# Editing a minibinder against a bacterial phosphoesterase

The target is a bacterial phosphoesterase: MRIVVVSDTHLSTVTSDLKQIAGEFFSDADLVIHLGDWESIDVYNYLKKYPLIGVAGNADPPELKKLLPYKRQIKIGGYRLGIIHGHGASFDLVRRLRKEFTNVDAVLFGHTHEPYQSRDGGIWWVNPGSLFMGRSGVERSLVILTLENQIKVELVLL

The starting minibinder: LVDGNSFDRQHFPAAGMTEEARRALARLHARDTARALGVEATILSATFDEDEGILEVVLRLRPR

Backbone model:
Amino acid sequence: MRIVVVSDTHLSTVTSDLKQIAGEFFSDADLVIHLGDWESIDVYNYLKKYPLIGVAGNADPPELKKLLPYKRQIKIGGYRLGIIHGHGASFDLVRRLRKEFTNVDAVLFGHTHEPYQSRDGGIWWVNPGSLFMGRSGVERSLVILTLENQIKVELVLL
Amino acid sequence: LVDGNSFDRQHFPAAGMTEEARRALARLHARDTARALGVEATILSATFDEDEGILEVVLRLRPR
């Protein structure tokens, strides 16, 4: 099972770059997960043409915050995934997010615009980075998550 | 994608929503999740925490 994980698109409109990324990476995915900060309902509506789930982020307009949970835990592909955008300061974020979930195999989060992956206590902690707005010195990125006999996490720099 | 033990537990800020609006939200998200994943989705529970102002919706996911 192949999942494309993206976050923090921060787009006011559907762009040609979004269409190109979606055509290249989302067309063959079993699922796309967007971790929040879409910033435009047009982006959400466009991406719904793919198998898409997500959460709302801090910068999302009220209209999107009504259409998306802020937190979810889903069992798919034989694994339990915790999904949350994240809040507050970037330092210590993983420690704060531990309190949000129990009985998960992975936590997918965004917010920081920095790719991150670590395995701790048998749990994967994965941030795909920002699809279009990497922090200073950090490229745009996404993650390919493969759910088979184990969880495989592949960072893709764009 | 899903097996007989698959689920989706979703949390929403719902302070100030009527009970009817919270039930409508739960049904909306069940339909949207079912469509997005290509599965059958049924509401196992929709529980409102008045102190936190949070609606928890738990969906059972099954293959079509």

All structures and binding effects here are computed predictions, not measurements.

## Arginine 9 to lysine, alanine 36 to glutamate

What does swapping one positive side chain and adding a negative one do? The binder's strand residue Arg9 hydrogen-bonds backbone to backbone with the target's Gln73, while its helix residue Ala36 grazes the target's Pro51, Leu52 and Ile53.

The pair is predicted to be neutral, so the starting sequence remains the working design. Lys9 keeps the backbone bond, which needs no particular side chain. Glu36 reaches the target's Lys48, but the binder's Leu37 loses the target's Leu31, perhaps cancelling any gain.

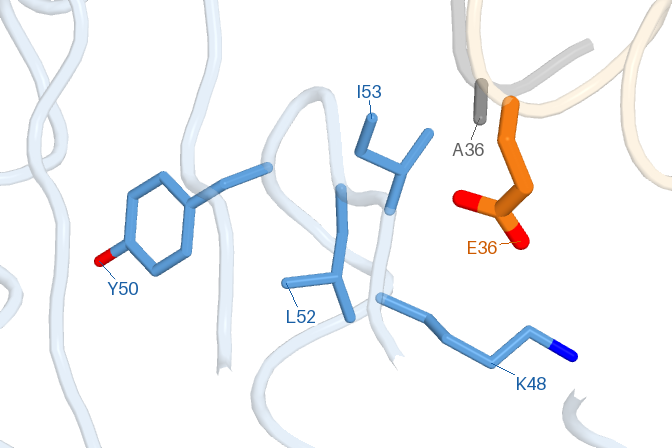
Alanine 36 to glutamate near the target's Lys48 and Leu52, with the old side chain gray, the new one orange and target residues blue. Only one of the repeated predictions is pictured each time, with dashes for its possible hydrogen bonds; the text counts only contacts that most of the models share.

## Aspartate 8 to serine, arginine 9 to lysine

How much does the neighboring acid matter? The binder's Asp8 forms a salt bridge with the target's Arg72 and rests against Ile74, while Arg9 bonds to the Gln73 backbone.

This variant is predicted to bind far worse, with no reliable placement on the target. Since Lys9 was tolerated before, the likelier cause is serine's inability to form the salt bridge.

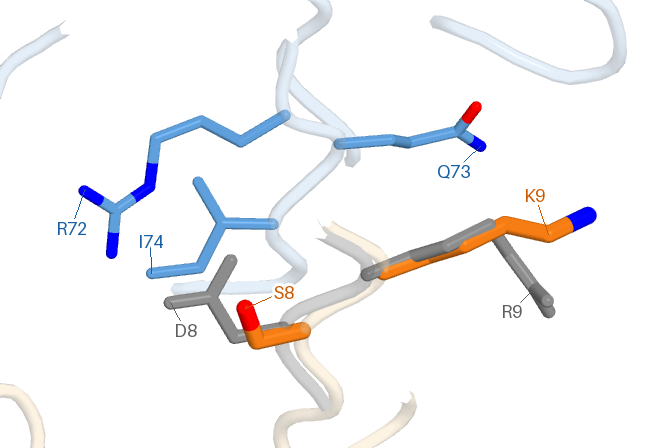
Aspartate 8 to serine and arginine 9 to lysine, superimposed beside the target's Arg72, Gln73 and Ile74.

## Phenylalanine 7 to tryptophan, alanine 36 to valine

What happens with more bulk on both strand and helix? Phe7 lies against the target's Gln73 and Lys75 and bonds to the Lys75 backbone. Ala36 only skims target residues 51 to 53.

The edits are predicted to strengthen binding, and both enter the working design. Trp7 keeps the old contacts and adds the target's Ile74 and Arg80. Val36 settles against Pro51 and Leu52, and the binder's Thr33 gains a hydrogen bond to the target's Arg72. Either larger side chain could help by burying more surface.

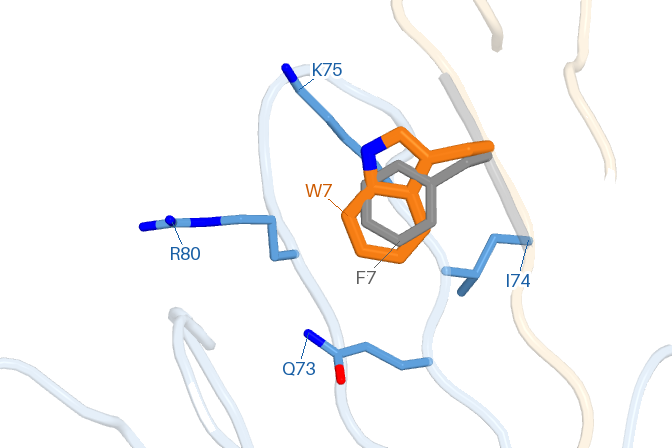
Phenylalanine 7 to tryptophan among the target's Gln73, Ile74, Lys75 and Arg80.

## Serine 6 to glutamine, arginine 9 to glutamate

How do a longer loop residue and a reversed charge fare? Ser6 hydrogen-bonds to the backbone of the target's Lys75, and Arg9 to that of Gln73.

The result is a poorer predicted binder and is set aside. Glu9 keeps its bond, but Gln6 bonds to the target's Ile76 instead, and the binder's Leu1 loses its backbone bond to the target's Gly77. Glutamine may displace the loop, though the charge reversal could also contribute.

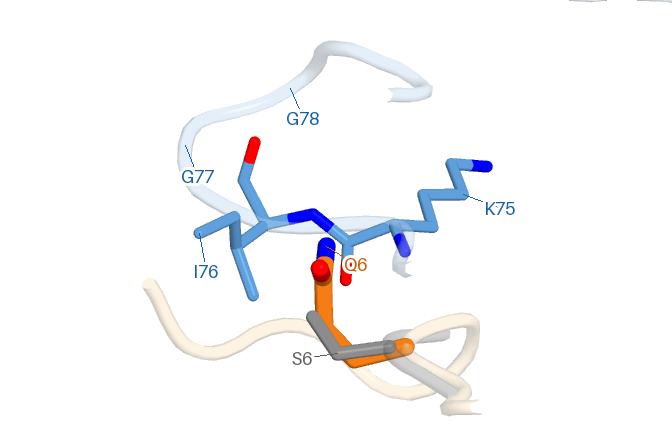
Serine 6 to glutamine beside the target's Lys75, Ile76 and Gly77.

## Leucine 1 to glutamate, aspartate 32 to valine

What if a charge leaves the helix and another appears at the chain's start? Leu1 contacts the target's Met1 and bonds to Gly77. Asp32 is only loosely near the target's Tyr44 and Lys48.

Predicted binding weakens sharply, and the binder docks differently. Val32 now meets the target's Glu114 and Tyr116, with Glu1 brushing Asp120. Losing a nonpolar contact at Met1 may contribute, but the edits cannot be separated.

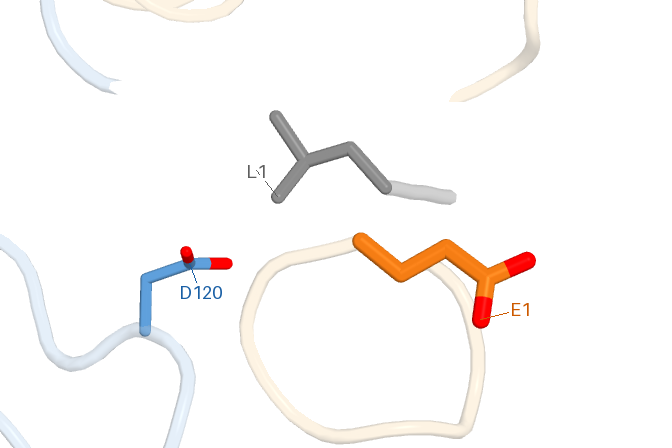
Leucine 1 to glutamate, with the binders superimposed and the target's Asp120 drawn.

## Glutamine 10 to arginine, valine 36 to alanine

What follows from a positive charge mid-strand and a smaller helix residue? Gln10 sits against the target's Pro69 and Arg72, and Val36 against Pro51 and Leu52.

The pair is predicted to be strongly deleterious, and no convincing complex emerges. The starting design docked with Ala36, so suspicion falls on Arg10, which would bring positive charge up against the target's Arg72.

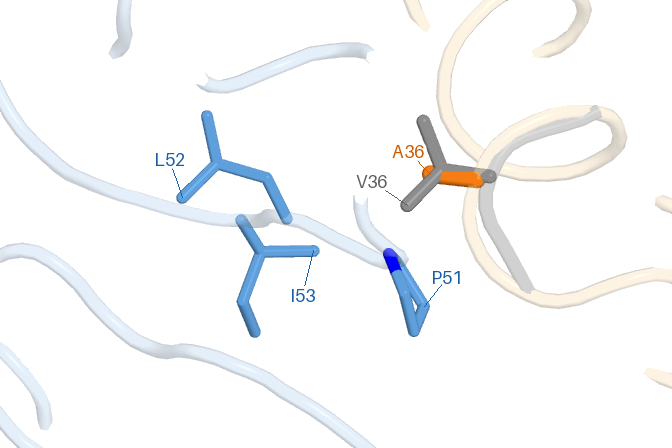
Valine 36 to alanine, superimposed near the target's Pro51, Leu52 and Ile53.

## Glutamine 10 to glutamate, arginine 35 to tryptophan

What about a negative charge there? Gln10 borders the target's Pro69 and Arg72, while the helix residue Arg35 sits near the like-charged Lys48 of the target.

This too is a far poorer predicted binder, with no dependable pose. Simple charge matching would favor both edits. Position 10 may be too enclosed for a charge of either sign, or the bulky Trp35 may interfere.

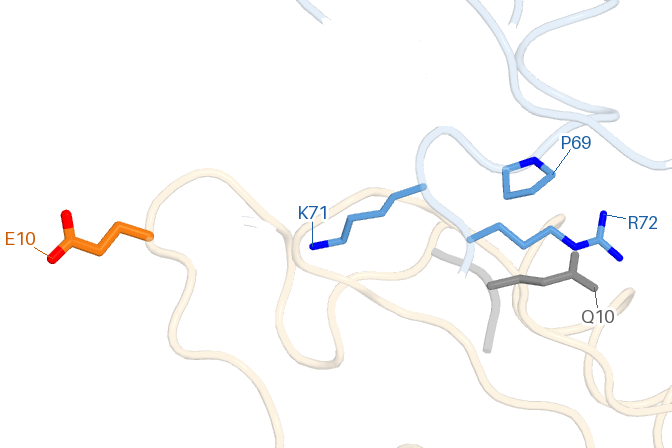
Glutamine 10 to glutamate, superimposed beside the target's Pro69, Lys71 and Arg72.

## Leucine 1 to valine, serine 6 to glycine

What does trimming the opening loop do? Leu1 engages the target's Met1 and Gly77, and Ser6 bonds to the Lys75 backbone.

The edits are predicted to weaken binding and are dropped. Val1 and Gly6 only graze Met1 and Lys75, and both hydrogen bonds disappear. Shorter side chains and glycine's flexibility probably loosen the loop.

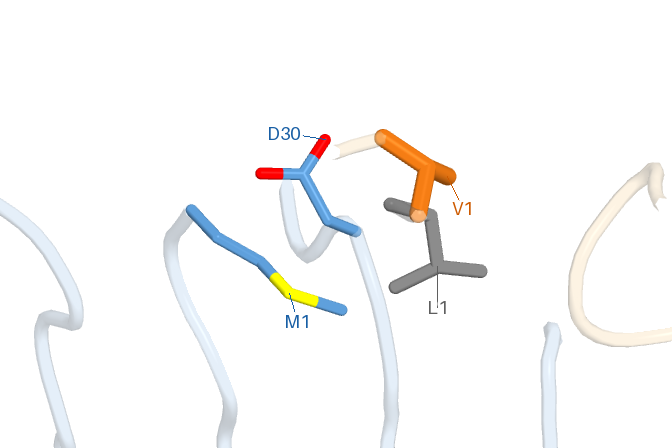
Leucine 1 to valine near the target's Met1 and Asp30.

## Valine 36 to serine, isoleucine 54 to valine

How do two smaller residues fare elsewhere? Val36 covers the target's Pro51 and Leu52, and Ile54, on the binder's third strand, touches the target's Tyr70.

Predicted binding hardly changes, and the working design stands. Val54 still reaches Tyr70, Ser36 bonds backbone to backbone with Leu52, and the binder's Asp32 gains a salt bridge with the target's Lys48. These may offset the hydrogen bonds lost by the binder's Leu1 and Thr33.

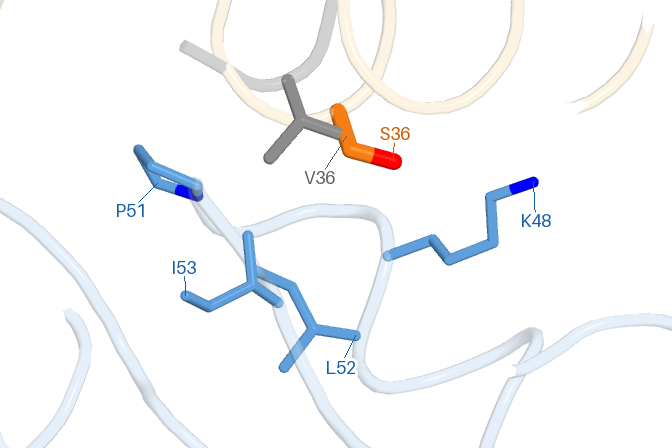
Valine 36 to serine near the target's Lys48, Pro51 and Leu52.

## Serine 6 to glutamine, glutamine 10 to arginine

What happens when these two edits meet? Ser6 holds the backbone of the target's Lys75, and Gln10 lies against Pro69 and Arg72.

The variant is predicted to bind much worse and cannot be placed with confidence. The earlier Gln6 variant still docked, whereas neither Arg10 variant does, which again points toward position 10.

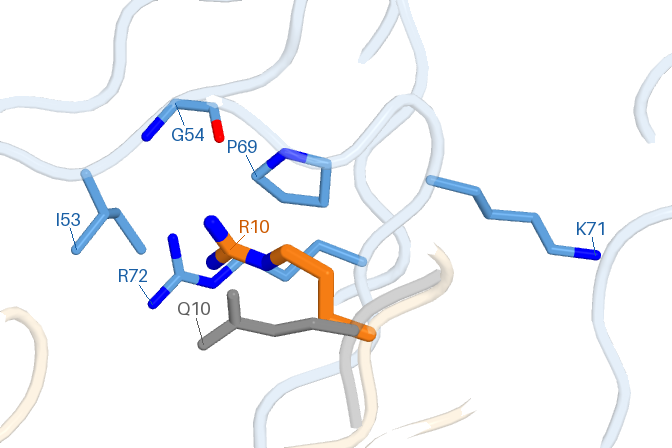
Glutamine 10 to arginine, superimposed among the target's Ile53, Pro69 and Arg72.

## Isoleucine 54 to valine, leucine 61 to isoleucine

Does side-chain shape matter on the third strand? Ile54 touches the target's Tyr70, and Leu61 its Ile74.

These edits are predicted to be neutral and are not kept. Both contacts survive, suggesting that similar nonpolar side chains serve equally well here.

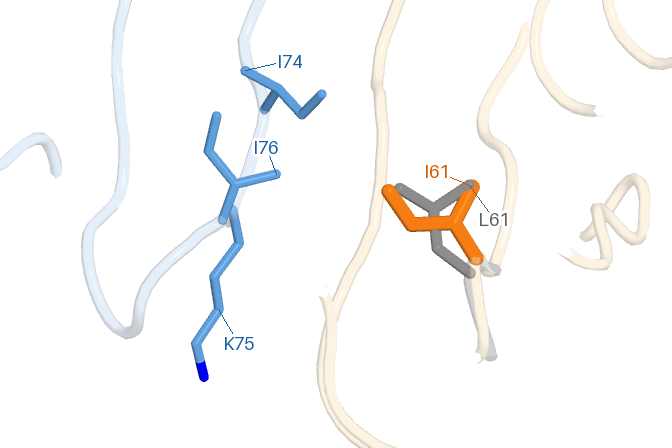
Leucine 61 to isoleucine beside the target's Ile74, Lys75 and Ile76.

## Glutamine 10 to lysine, isoleucine 54 to leucine

How does lysine compare with arginine? Gln10 contacts the target's Pro69 and Arg72, and Ile54 its Tyr70.

The predicted effect is severely deleterious, leaving no trustworthy pose. Leu54 is a conservative change, so the charge at position 10 is the more plausible cause.

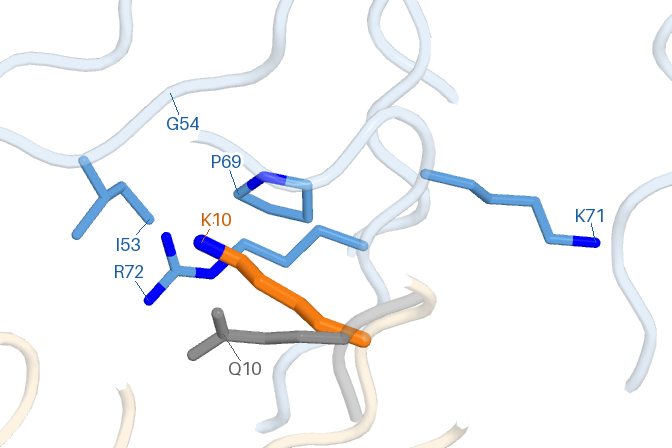
Glutamine 10 to lysine, superimposed among the target's Ile53, Pro69 and Arg72.

## Tryptophan 7 to arginine, phenylalanine 12 to tryptophan

What if the tryptophan moves along the strand? Trp7 spans the target's Gln73, Ile74, Lys75 and Arg80, while Phe12 rests on Leu68 and Pro69.

This is a much poorer predicted binder. Trp12 adds the target's Leu67, but Arg7 keeps only the backbone bond to Lys75. Replacing a broad ring with a positive charge near Lys75 and Arg80 is the likely cost, though Trp12 is not tested alone.

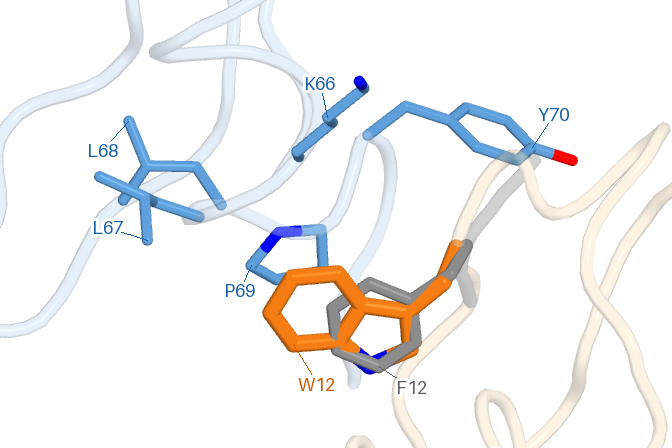
Phenylalanine 12 to tryptophan near the target's Leu67, Leu68 and Pro69.

## Glutamine 10 to methionine, histidine 11 to phenylalanine

How does a less polar strand fare? Gln10 meets the target's Pro69 and Arg72. His11 lies against the target's Tyr70 and Lys71 and bonds to their backbones.

The variant is predicted to bind better and becomes the working design. Both new residues keep the same partners. Elsewhere, the binder's Leu25 gains the target's Leu67, while Leu61 loses Ile74. Methionine and phenylalanine probably suit these rings and the hydrocarbon stems of arginine and lysine, but their contributions cannot be separated.

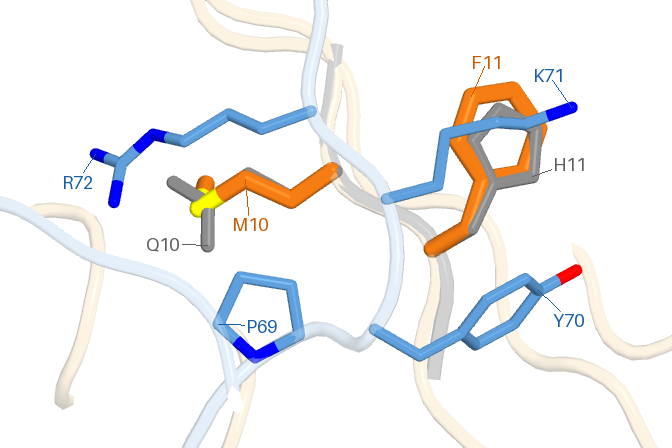
Glutamine 10 to methionine and histidine 11 to phenylalanine along the target's Pro69, Tyr70, Lys71 and Arg72.

## Valine 36 to leucine, leucine 37 to tyrosine

What does a bulkier helix face do? Val36 contacts the target's Pro51 and Leu52, and Leu37 its Leu31.

The pair is predicted to weaken binding and is discarded. Tyr37 adds the target's Ile53, but Leu36 makes only glancing contact. The binder's Leu1, Ser6 and Thr33 lose hydrogen bonds, although Asp32 gains a salt bridge with the target's Lys48. The extra bulk may nudge the binder out of position.

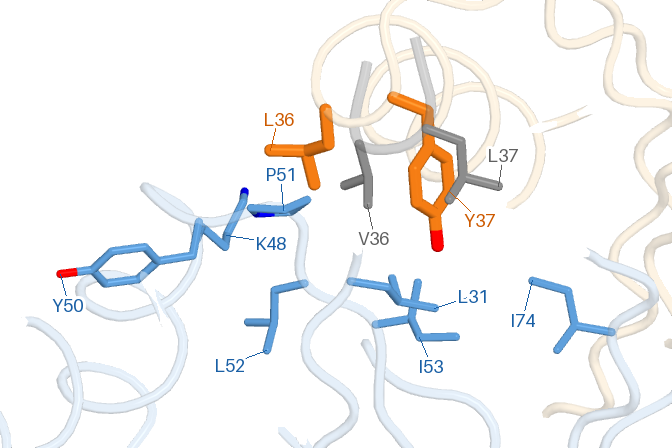
Valine 36 to leucine and leucine 37 to tyrosine near the target's Leu31, Pro51, Leu52 and Ile53.

## Leucine 1 to phenylalanine, arginine 9 to serine

What do a terminal ring and a short strand residue change? Leu1 engages the target's Met1 and Gly77, and Arg9 the Gln73 backbone.

Predicted binding stays about level, so neither edit is adopted. Phe1 keeps leucine's contacts and adds the target's Asp30. Ser9 preserves the backbone bond, suggesting that arginine's side chain contributes little.

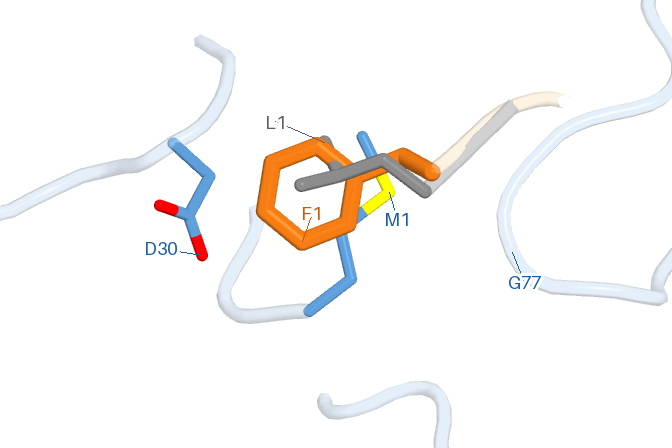
Leucine 1 to phenylalanine beside the target's Met1, Asp30 and Gly77.

## Arginine 9 to lysine, phenylalanine 11 to tyrosine

Does a hydroxyl on the ring matter? Phe11 lies along the target's Tyr70 and Lys71, bonding to their backbones, while Arg9 bonds to Gln73.

The variant is predicted to bind about equally well, and the working design is unchanged. The contacts persist, so the hydroxyl appears to be accommodated without adding much.

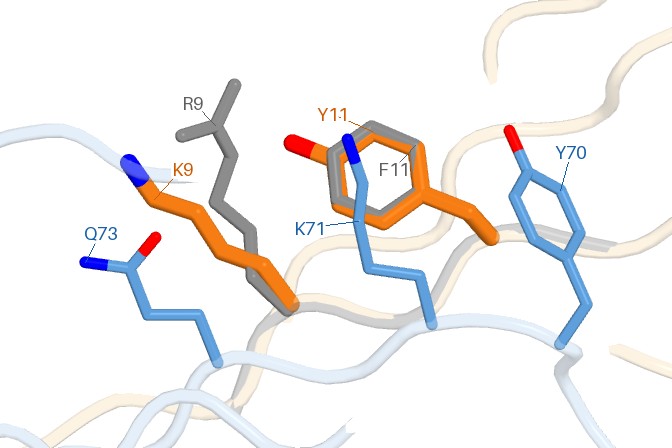
Arginine 9 to lysine and phenylalanine 11 to tyrosine beside the target's Tyr70, Lys71 and Gln73.

## Aspartate 32 to leucine, isoleucine 54 to arginine

What comes of removing an acid and adding a base? Asp32 skims the target's Tyr44, Lys48 and Leu52, and Ile54 touches its Tyr70.

The predicted effect is neutral, and the edits are not kept. Leu32 remains peripheral, while Arg54 still contacts Tyr70 despite approaching the target's positive Lys71. The binder's Val36 and Leu37 gain contacts as Leu1, Leu25 and Thr33 lose some, which may balance out.

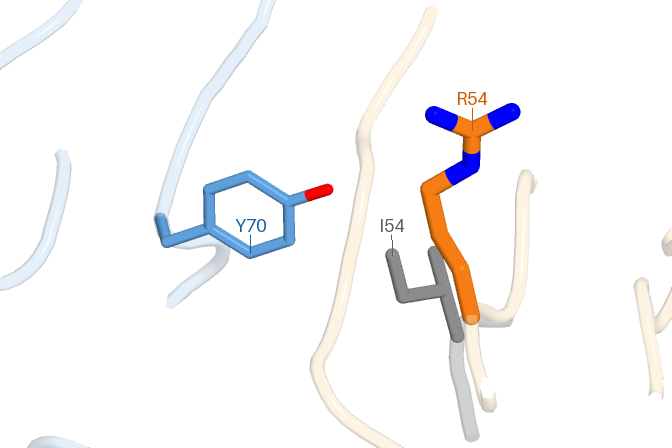
Isoleucine 54 to arginine beside the target's Tyr70.

## What this target wants

The best design carries Trp7, Met10, Phe11 and Val36. It is a far better predicted binder than the start, with a confidently modelled interface.

Its sequence: LVDGNSWDRMFFPAAGMTEEARRALARLHARDTARVLGVEATILSATFDEDEGILEVVLRLRPR

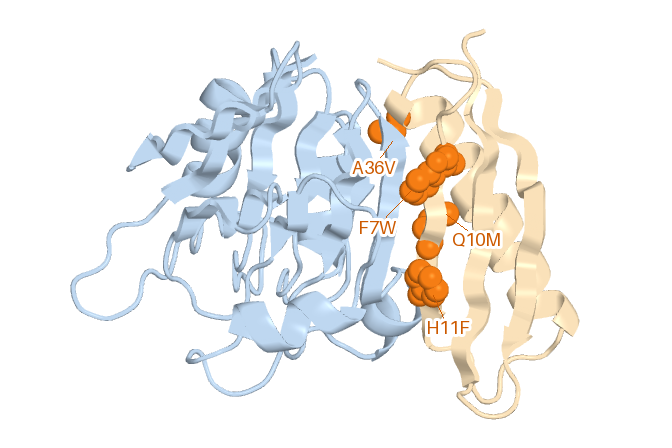
The final complex, with the target pale blue, the binder pale orange and the changed side chains as orange spheres.

The predictions favor a binder strand, residues 7 to 12, paired with the target's strand from Tyr70 to Lys75. On the binder, they favor a large aromatic at 7, aspartate at 8 facing the target's Arg72, uncharged methionine at 10, and phenylalanine or tyrosine at 11. Phe12 covers the target's Leu68 and Pro69. Position 9 works through its backbone and accepts arginine, lysine or serine.

Around that strand, the models favor leucine or phenylalanine at binder position 1, serine at 6, and a modest side chain at 36 beside Leu37. Position 54 tolerates valine and even arginine.

The changes to avoid, all inferred from paired edits, are a charge at 10, arginine at 7, loss of the acid at 8, a trimmed opening loop, and added bulk at 36 and 37 together.